# Side-chain swaps in a nanobody against a DUF7793 protein

The target, a DUF7793 domain-containing protein from Flavobacterium: MIFYENELFILSISNSIVSLEFKSKTIINLSAAQNSVATRLQLQAKNIYPLFLDMRGVTDSDKAGRDYLAQYGFMLTKAVVIVVNPGVSSVITSFYLKRYTAEVPVKVFTEKLKAMEFLNTFI

The starting nanobody: QVQLQESGGGLVQPGGSLRLSCAASGSTVSGNFVGWYRQAPGKQREPVAISLPDGSTNYAEPVKGRFTISRDNAQNKVYLQMNSLKPEDTAVYYCWLLAVKGKDFSWGQGTQVTVSS

In silico complex, binder last:
């Protein structure tokens, strides 16, 4: 099990799944996007995992941050689930996904357990 | 086929400096993720530094403020400047490249850095 935490997010790798959870009141600007991608890729090394992405703590974003995540956010993944609340995180996620040219399955959920059930089929 | 060749390792006293170099061929350093890992004997490899495609950088906590990653896109090289070296920095250092297109991950054979009195 690998674990990393800073003021913006928690990253963990356990049971062949990489999990990225943004903390409460996080703003996705360019710096936050870069930090999350850089940290995740360094912890994954060359390994490709299903990604559990919890966006429920995100309360705002800017275009540069969304564009960065759309371009690089799913590097080294084989499937992605995104957990959102109705409202801001859902809207931010929809803008982000409009810019993403997916090569892997990506699915959005409002319930963490259902997201994990789906993601476990890609281990 | 992407090939990465590290150089610049060696023996240095605590507090000293080294500059590692990584020459890339078969792919470009420009526009891709590049970085450094290290692995000490009997330990798991650990991240050291990453340079993102836009040129921004991120460092592992043990090396922040002491190490600097940089690129030379014209010569297709990656560097790691290591200052204020400590015995715990002793490891084989590996350069790596992750291509944005094709998603190919490559690394070199490593260069030994030894920090000892």
């Amino acid at each position: 099990m690998i674990f990393y935490e800073n003021e913006l997010f928690i990253l963990s790798i356990s049971n062949s799944i990489v999990s990225l959870e943004f903390k409460s009141k996080t703003i996705i600007n360019l710096s936050a996007a870069q930090n999350s991608v850089a940290t995740r890729l360094q912890l994954q090394a060359k390994n490709i995992y299903p990604l559990f992405l919890d966006m429920r703590g995100v309360t705002d974003s800017d275009k540069a941050g969304r564009d960065y995540l759309a371009q690089y956010g799913f590097m080294l993944t084989k499937a992605v689930v995104i957990v959102v609340n109705p409202g801001v995180s859902s809207v931010i996620t929809s803008f982000y996904l409009k810019r993403y040219t997916a090569e892997v399955p990506v699915k959005v959920f409002t319930e963490k357990l259902k997201a994990m059930e789906f993601l476990n089929t890609f281990i | 086929q992407v090939q990465l060749q590290e150089s610049g390792g060696g023996l240095v006293q605590p507090g000293g400096s080294l500059r590692l170099s990584c020459a890339a061929s078969g792919s470009t350093v420009s526009g891709n993720f590049v970085g450094w890992y290290r692995q000490a004997p009997g330990k798991q490899r650990e991240p050291v530094a990453i340079s993102l495609p836009d040129g921004s950088t991120n460092y592992a906590e043990p090396v922040k403020g002491r190490f600097t990653i940089s690129r030379d896109n014209a010569q297709n090289k990656v560097y790691l400047q290591m200052n204020s070296l400590k015995p715990e920095d002793t490891a084989v250092y590996y350069c790596w490249l992750l291509a944005v297109k094709g998603k190919d991950f490559s690394w070199g054979q490593g260069t030994q850095v030894t920090v000892s009195s």

The site is mostly helical, running along target residues Q34 to L43 and taking in Y68 and Y72. Target loops add A45, K46, M75, L76 and E103. Numbering is sequential along each chain, with no antibody scheme.

All structures and binding outcomes here are computed, and none has been measured. Every swap is in the nanobody, and each mutant is compared with the reference, the best design so far.

## D54Y

Is the D54Y mutant a weaker or stronger partner for the target?

Prediction: Stronger.

In CDR2, D54 hydrogen-bonds to target Q34. Tyrosine gives up that bond without finding a steady contact, and the binder's L52 loses touch with target Y68. These losses don't explain the gain, but D54Y becomes the reference.

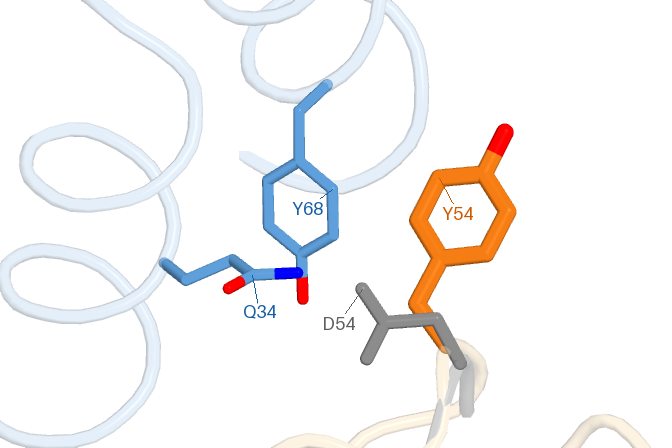
D54Y near target Q34 and Y68, with the old side chain gray, the new one orange and target residues blue. Only one of the repeated predictions is pictured each time, with dashes for its possible hydrogen bonds; a bond that most other predictions lack is treated as absent in the text.

## L98W+V100M

Would binding suffer with L98W+V100M?

Prediction: Yes, badly.

In CDR3, L98 nestles against target L41, M75 and L76, while V100 meets target Y72. With both enlarged, the nanobody has no reliable placement. Crowding is plausible, though either swap could be responsible.

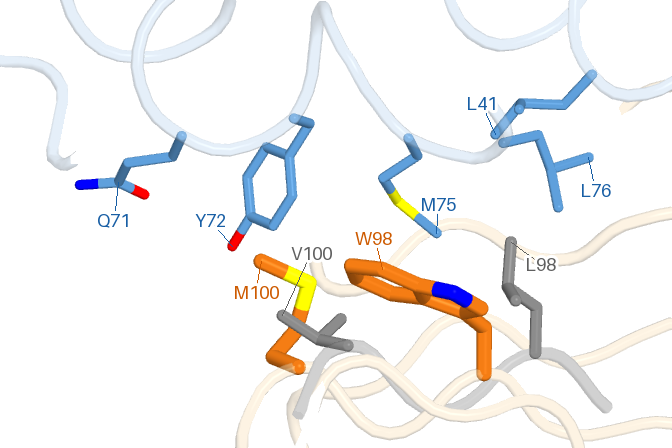
L98W+V100M with target L41, Y72, M75 and L76.

## N58T

What verdict does N58T earn for binding?

Prediction: Strongly unfavourable.

In the reference, CDR2's N58 rests against target A38. Threonine leaves the binding geometry uncertain. Its shorter side chain, branched next to the backbone, may fit the helix poorly.

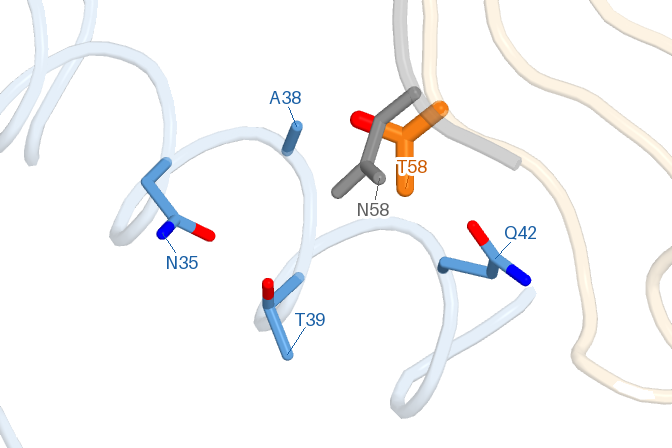
N58T beside target N35, A38, T39 and Q42.

## N58F

Would N58F tighten or loosen the grip?

Prediction: Tighten it considerably.

Phenylalanine keeps the contact with target A38 and extends across Q34 and N35. A broad ring probably suits this stretch because it can cover both alanine's methyl group and the carbon portions of its polar neighbours. The reference is now D54Y+N58F.

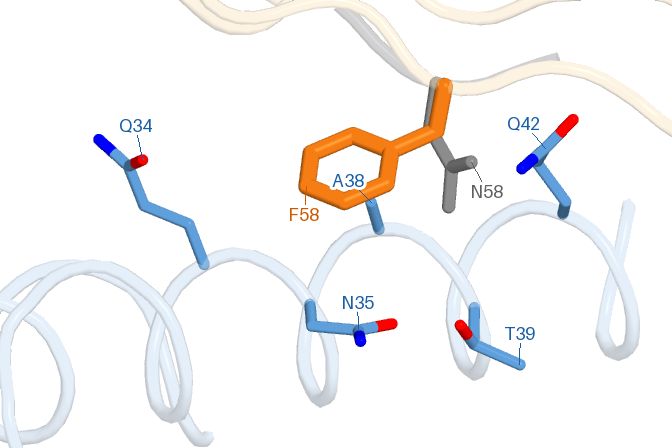
N58F beside target Q34, N35 and A38.

## P53T

What does P53T do to affinity?

Prediction: Lowers it sharply.

CDR2's P53 lies against target Y72. Threonine keeps that contact and adds a hydrogen bond to the same tyrosine, so the contacts alone don't explain the drop. Proline's rigidity may matter more to this loop than an extra bond.

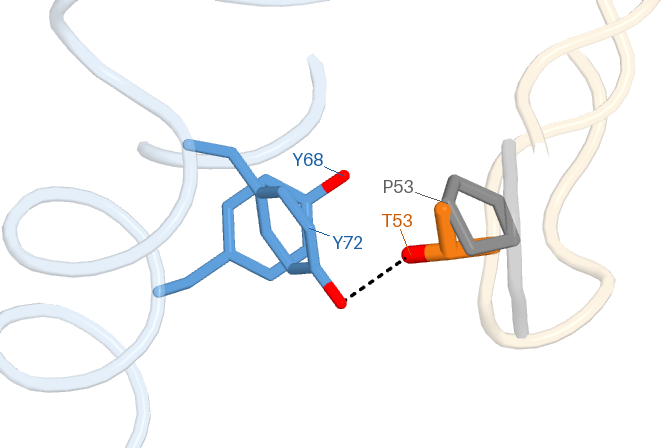
P53T with target Y68 and Y72.

## L52R+F105N

Does L52R+F105N make a weaker or stronger partner?

Prediction: Much weaker.

CDR2's L52 covers target Q34 and A38, and CDR3's F105 covers target A45 and K46. The mutant has no dependable bound arrangement. Both swaps replace hydrophobic packing groups with polar ones, a likely cost that can't be divided between them.

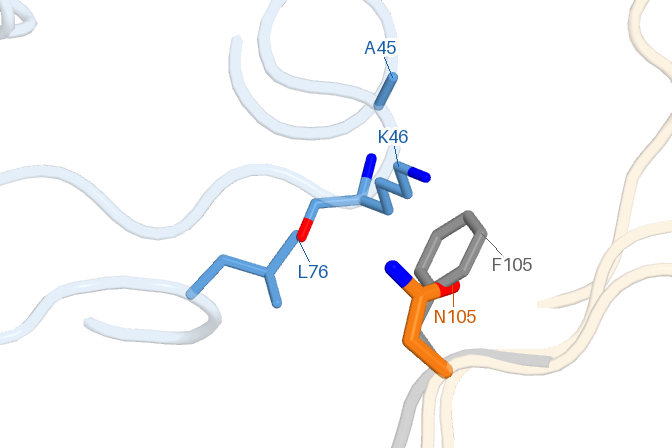
F105N near target A45, K46 and L76, with the L52R+F105N mutant overlaid on the reference pose.

## V100Q

If V100Q is made, does binding suffer?

Prediction: Yes, severely.

Glutamine still touches target Y72, as valine does. A flexible, polar side chain may be a poorer match for that aromatic ring than a compact hydrophobic one, especially with no hydrogen bond gained.

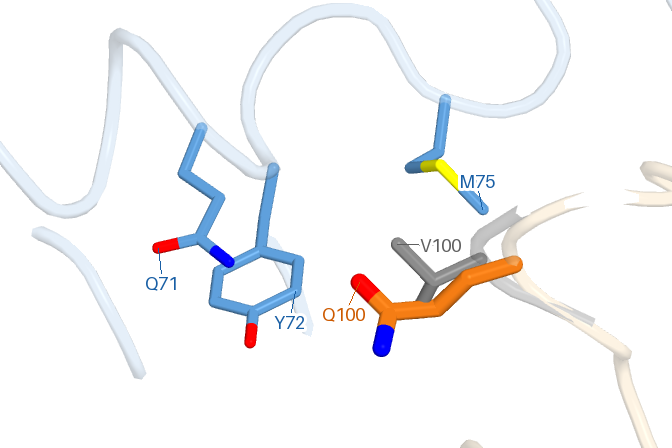
V100Q with target Q71, Y72 and M75.

## L98F

What is the binding verdict on L98F?

Prediction: Very unfavourable.

Phenylalanine is hydrophobic like the leucine it replaces, yet no convincing complex emerges. The patch formed by target L41, M75 and L76 may not accommodate a rigid ring.

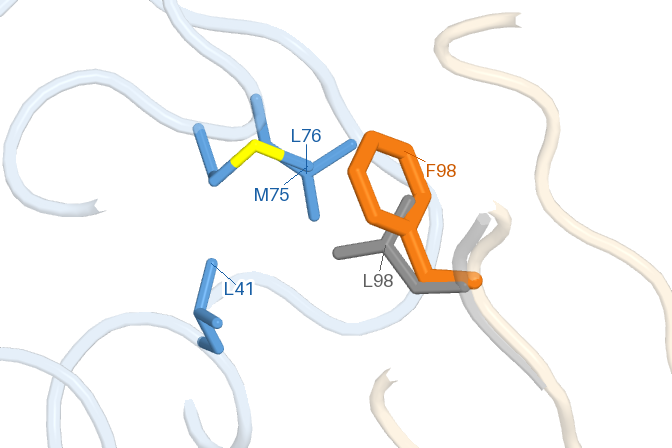
L98F overlaid on the reference pose, near target L41, M75 and L76.

## L98M

Does L98M tighten or loosen the hold?

Prediction: Loosens it greatly.

Methionine is close to leucine in size, but it too leaves the docking unresolved. Bulk alone therefore seems an incomplete explanation at this position. Target L41, M75 and L76 appear to prefer leucine's branched shape.

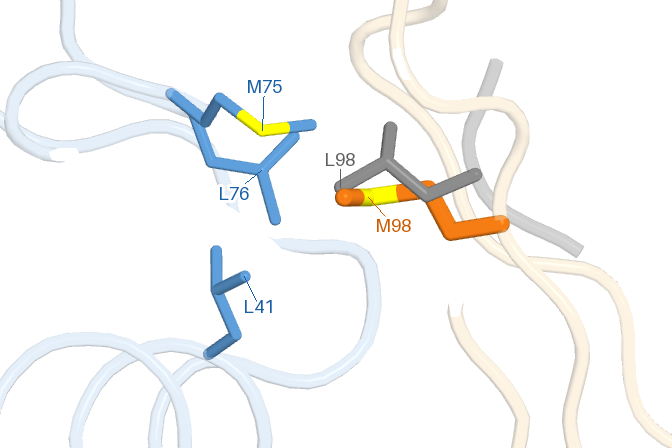
L98M facing target L41, M75 and L76.

## L52I+F105W

How does affinity respond to L52I+F105W?

Prediction: It falls steeply.

Isoleucine at 52 keeps target Q34 but loses A38. Tryptophan at 105 keeps target A45 and K46 and also reaches L76. The lost packing could be costly, or the larger ring awkward, and this pair can't tell us which.

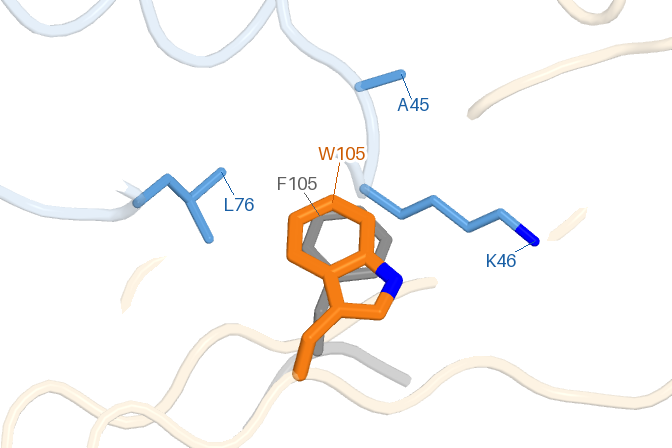
F105W, from L52I+F105W, with target A45, K46 and L76.

## F58G

Is the F58G mutant a weaker or stronger partner?

Prediction: Far weaker.

Glycine removes the side chain spanning target Q34, N35 and A38, and the nanobody no longer settles into a clear position. That supports the ring's role as an anchor, though a floppier backbone could also contribute.

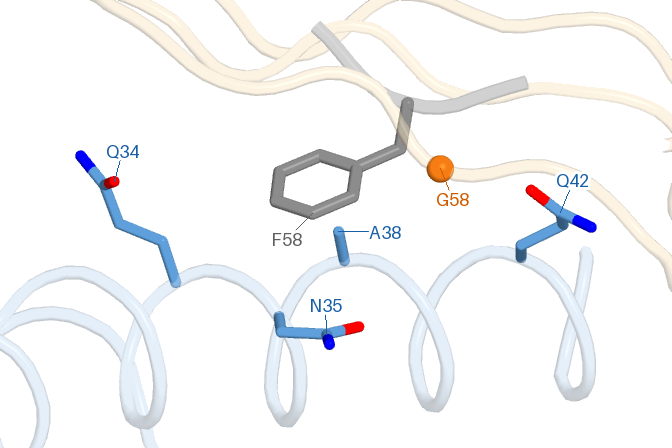
F58G beside target Q34, N35, A38 and Q42.

## I50V

Would I50V hurt binding?

Prediction: Yes, a great deal.

CDR2's I50 sits against target A38 and Q42. Valine is only one carbon smaller, yet the modelled complex becomes unreliable. Isoleucine's extra reach may be needed to meet the helix.

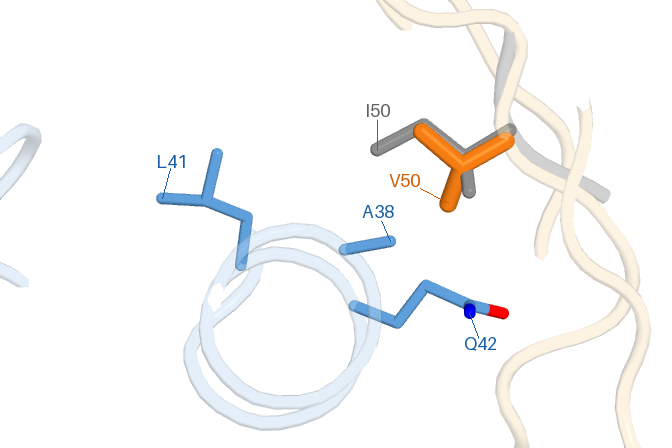
I50V with target A38, L41 and Q42.

## I50S+L98F

What verdict does I50S+L98F get for binding?

Prediction: Heavily unfavourable.

Serine shrinks the side chain facing target A38 and Q42, while phenylalanine enlarges the one facing target L41, M75 and L76. No trustworthy placement results. L98F does this alone, so we learn little about serine.

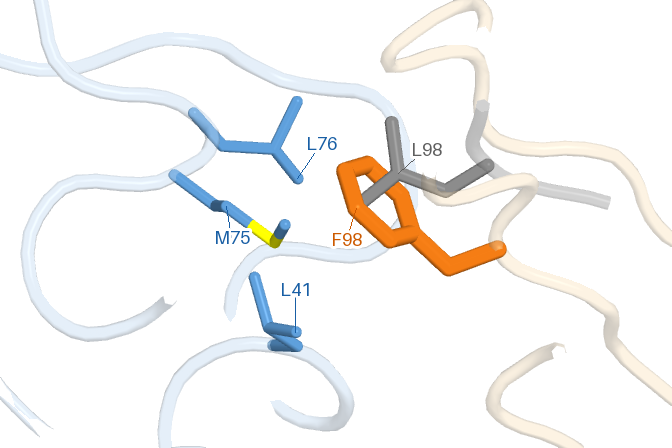
L98F, from I50S+L98F, near target L41, M75 and L76.

## Y54R+F58V

Would Y54R+F58V tighten or loosen the grip?

Prediction: Loosen it drastically.

In the reference, Y54 only grazes target Y72, while F58 spreads over target Q34, N35 and A38. The mutant's position is uncertain. Losing the ring at 58 fits the earlier results, but arginine's new charge may also matter.

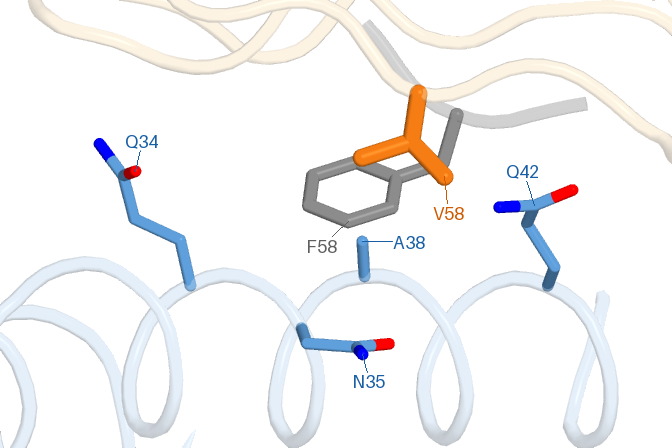
F58V, from Y54R+F58V, beside target Q34, N35 and A38.

## F105I

What does F105I do to affinity?

Prediction: Lowers it substantially.

Isoleucine retains the contact with target K46 but lets go of A45. Hydrophobicity alone seems insufficient here, and phenylalanine's flat ring probably spans this target loop better.

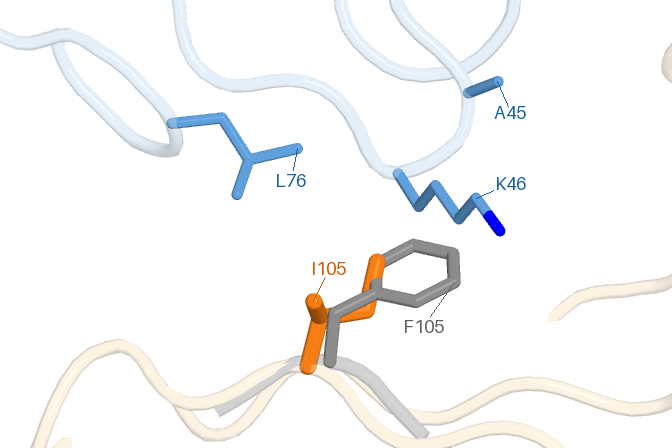
F105I with target A45, K46 and L76.

## S56A+G102T

Does S56A+G102T make a weaker or stronger partner?

Prediction: Stronger.

In CDR2, alanine trades S56's hydrogen bond to target Q34 for a faint touch. In CDR3, neither glycine nor threonine at 102 has a steady target contact. The contacts don't account for the gain, and neither swap can take sole credit. Both join the reference.

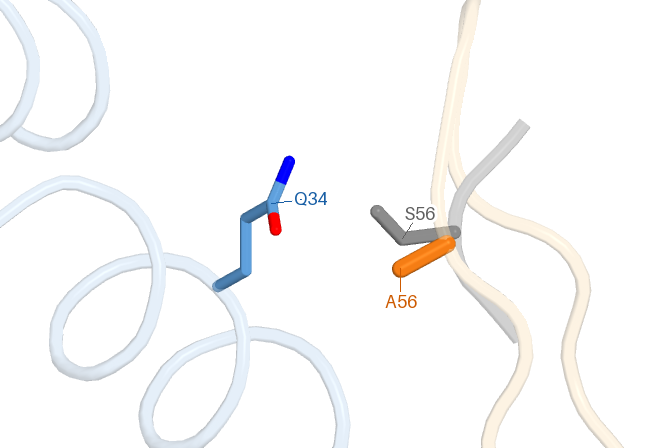
S56A, from S56A+G102T, next to target Q34.

## F33M+L52Y

Would binding suffer with F33M+L52Y?

Prediction: Yes, heavily.

CDR1's F33 bridges target V37, L41 and Y72, and L52 meets target Q34 and A38. After the swaps, no well-defined complex forms in the prediction. Removing a ring at 33, squeezing one in at 52, or both may spoil the fit.

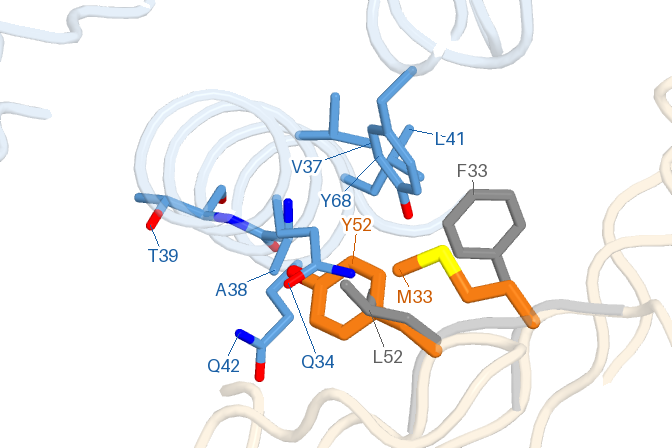
F33M+L52Y overlaid on the reference pose, near target Q34, V37, A38, L41 and Y68.

## The resulting design

The best design is D54Y+S56A+N58F+G102T. It has a confidently modelled interface and is predicted to bind far better than the starting nanobody.

Its sequence: QVQLQESGGGLVQPGGSLRLSCAASGSTVSGNFVGWYRQAPGKQREPVAISLPYGATFYAEPVKGRFTISRDNAQNKVYLQMNSLKPEDTAVYYCWLLAVKTKDFSWGQGTQVTVSS

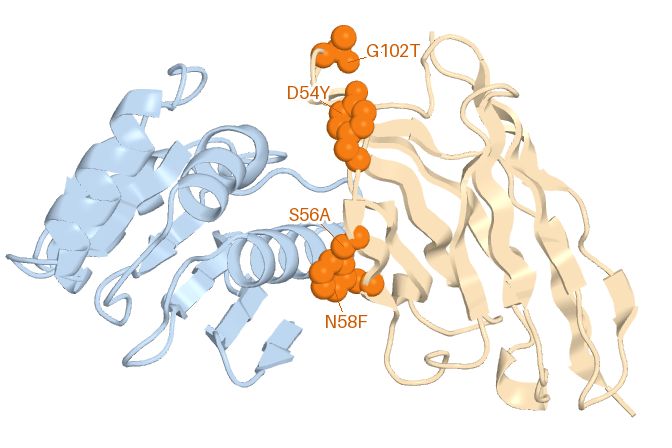
The final complex, with the target pale blue, the nanobody pale orange and side chains that differ from the start as orange spheres.

## What this target wants

The predictions favour closely fitted hydrophobic side chains. Along the target helix from Q34 to Q42, that means the binder's F58, whose ring brings the largest predicted gain, with I50 and L52 alongside. Binder F33, P53 and V100 gather around target Y72, L98 fits the target's L41, M75 and L76 patch, and F105 spans target A45 and K46. The case for F33 and L52 is less direct, since they change only in paired swaps.

Other binder contacts persist but go untested. Framework Y37 hydrogen-bonds to the backbone of target Q42 and A45, P47 meets target Q42, W107 meets target K46, and K103 forms a salt bridge with target E103.

The predictions argue against shortening the binder's side chains at 50 or 58, replacing leucine at 98 or the ring at 105, and putting polar residues at 53 or 100. Hydrogen bonds from binder positions 54 and 56 to target Q34 appear dispensable. At this site, preserving shape seems to count for more than adding a polar contact.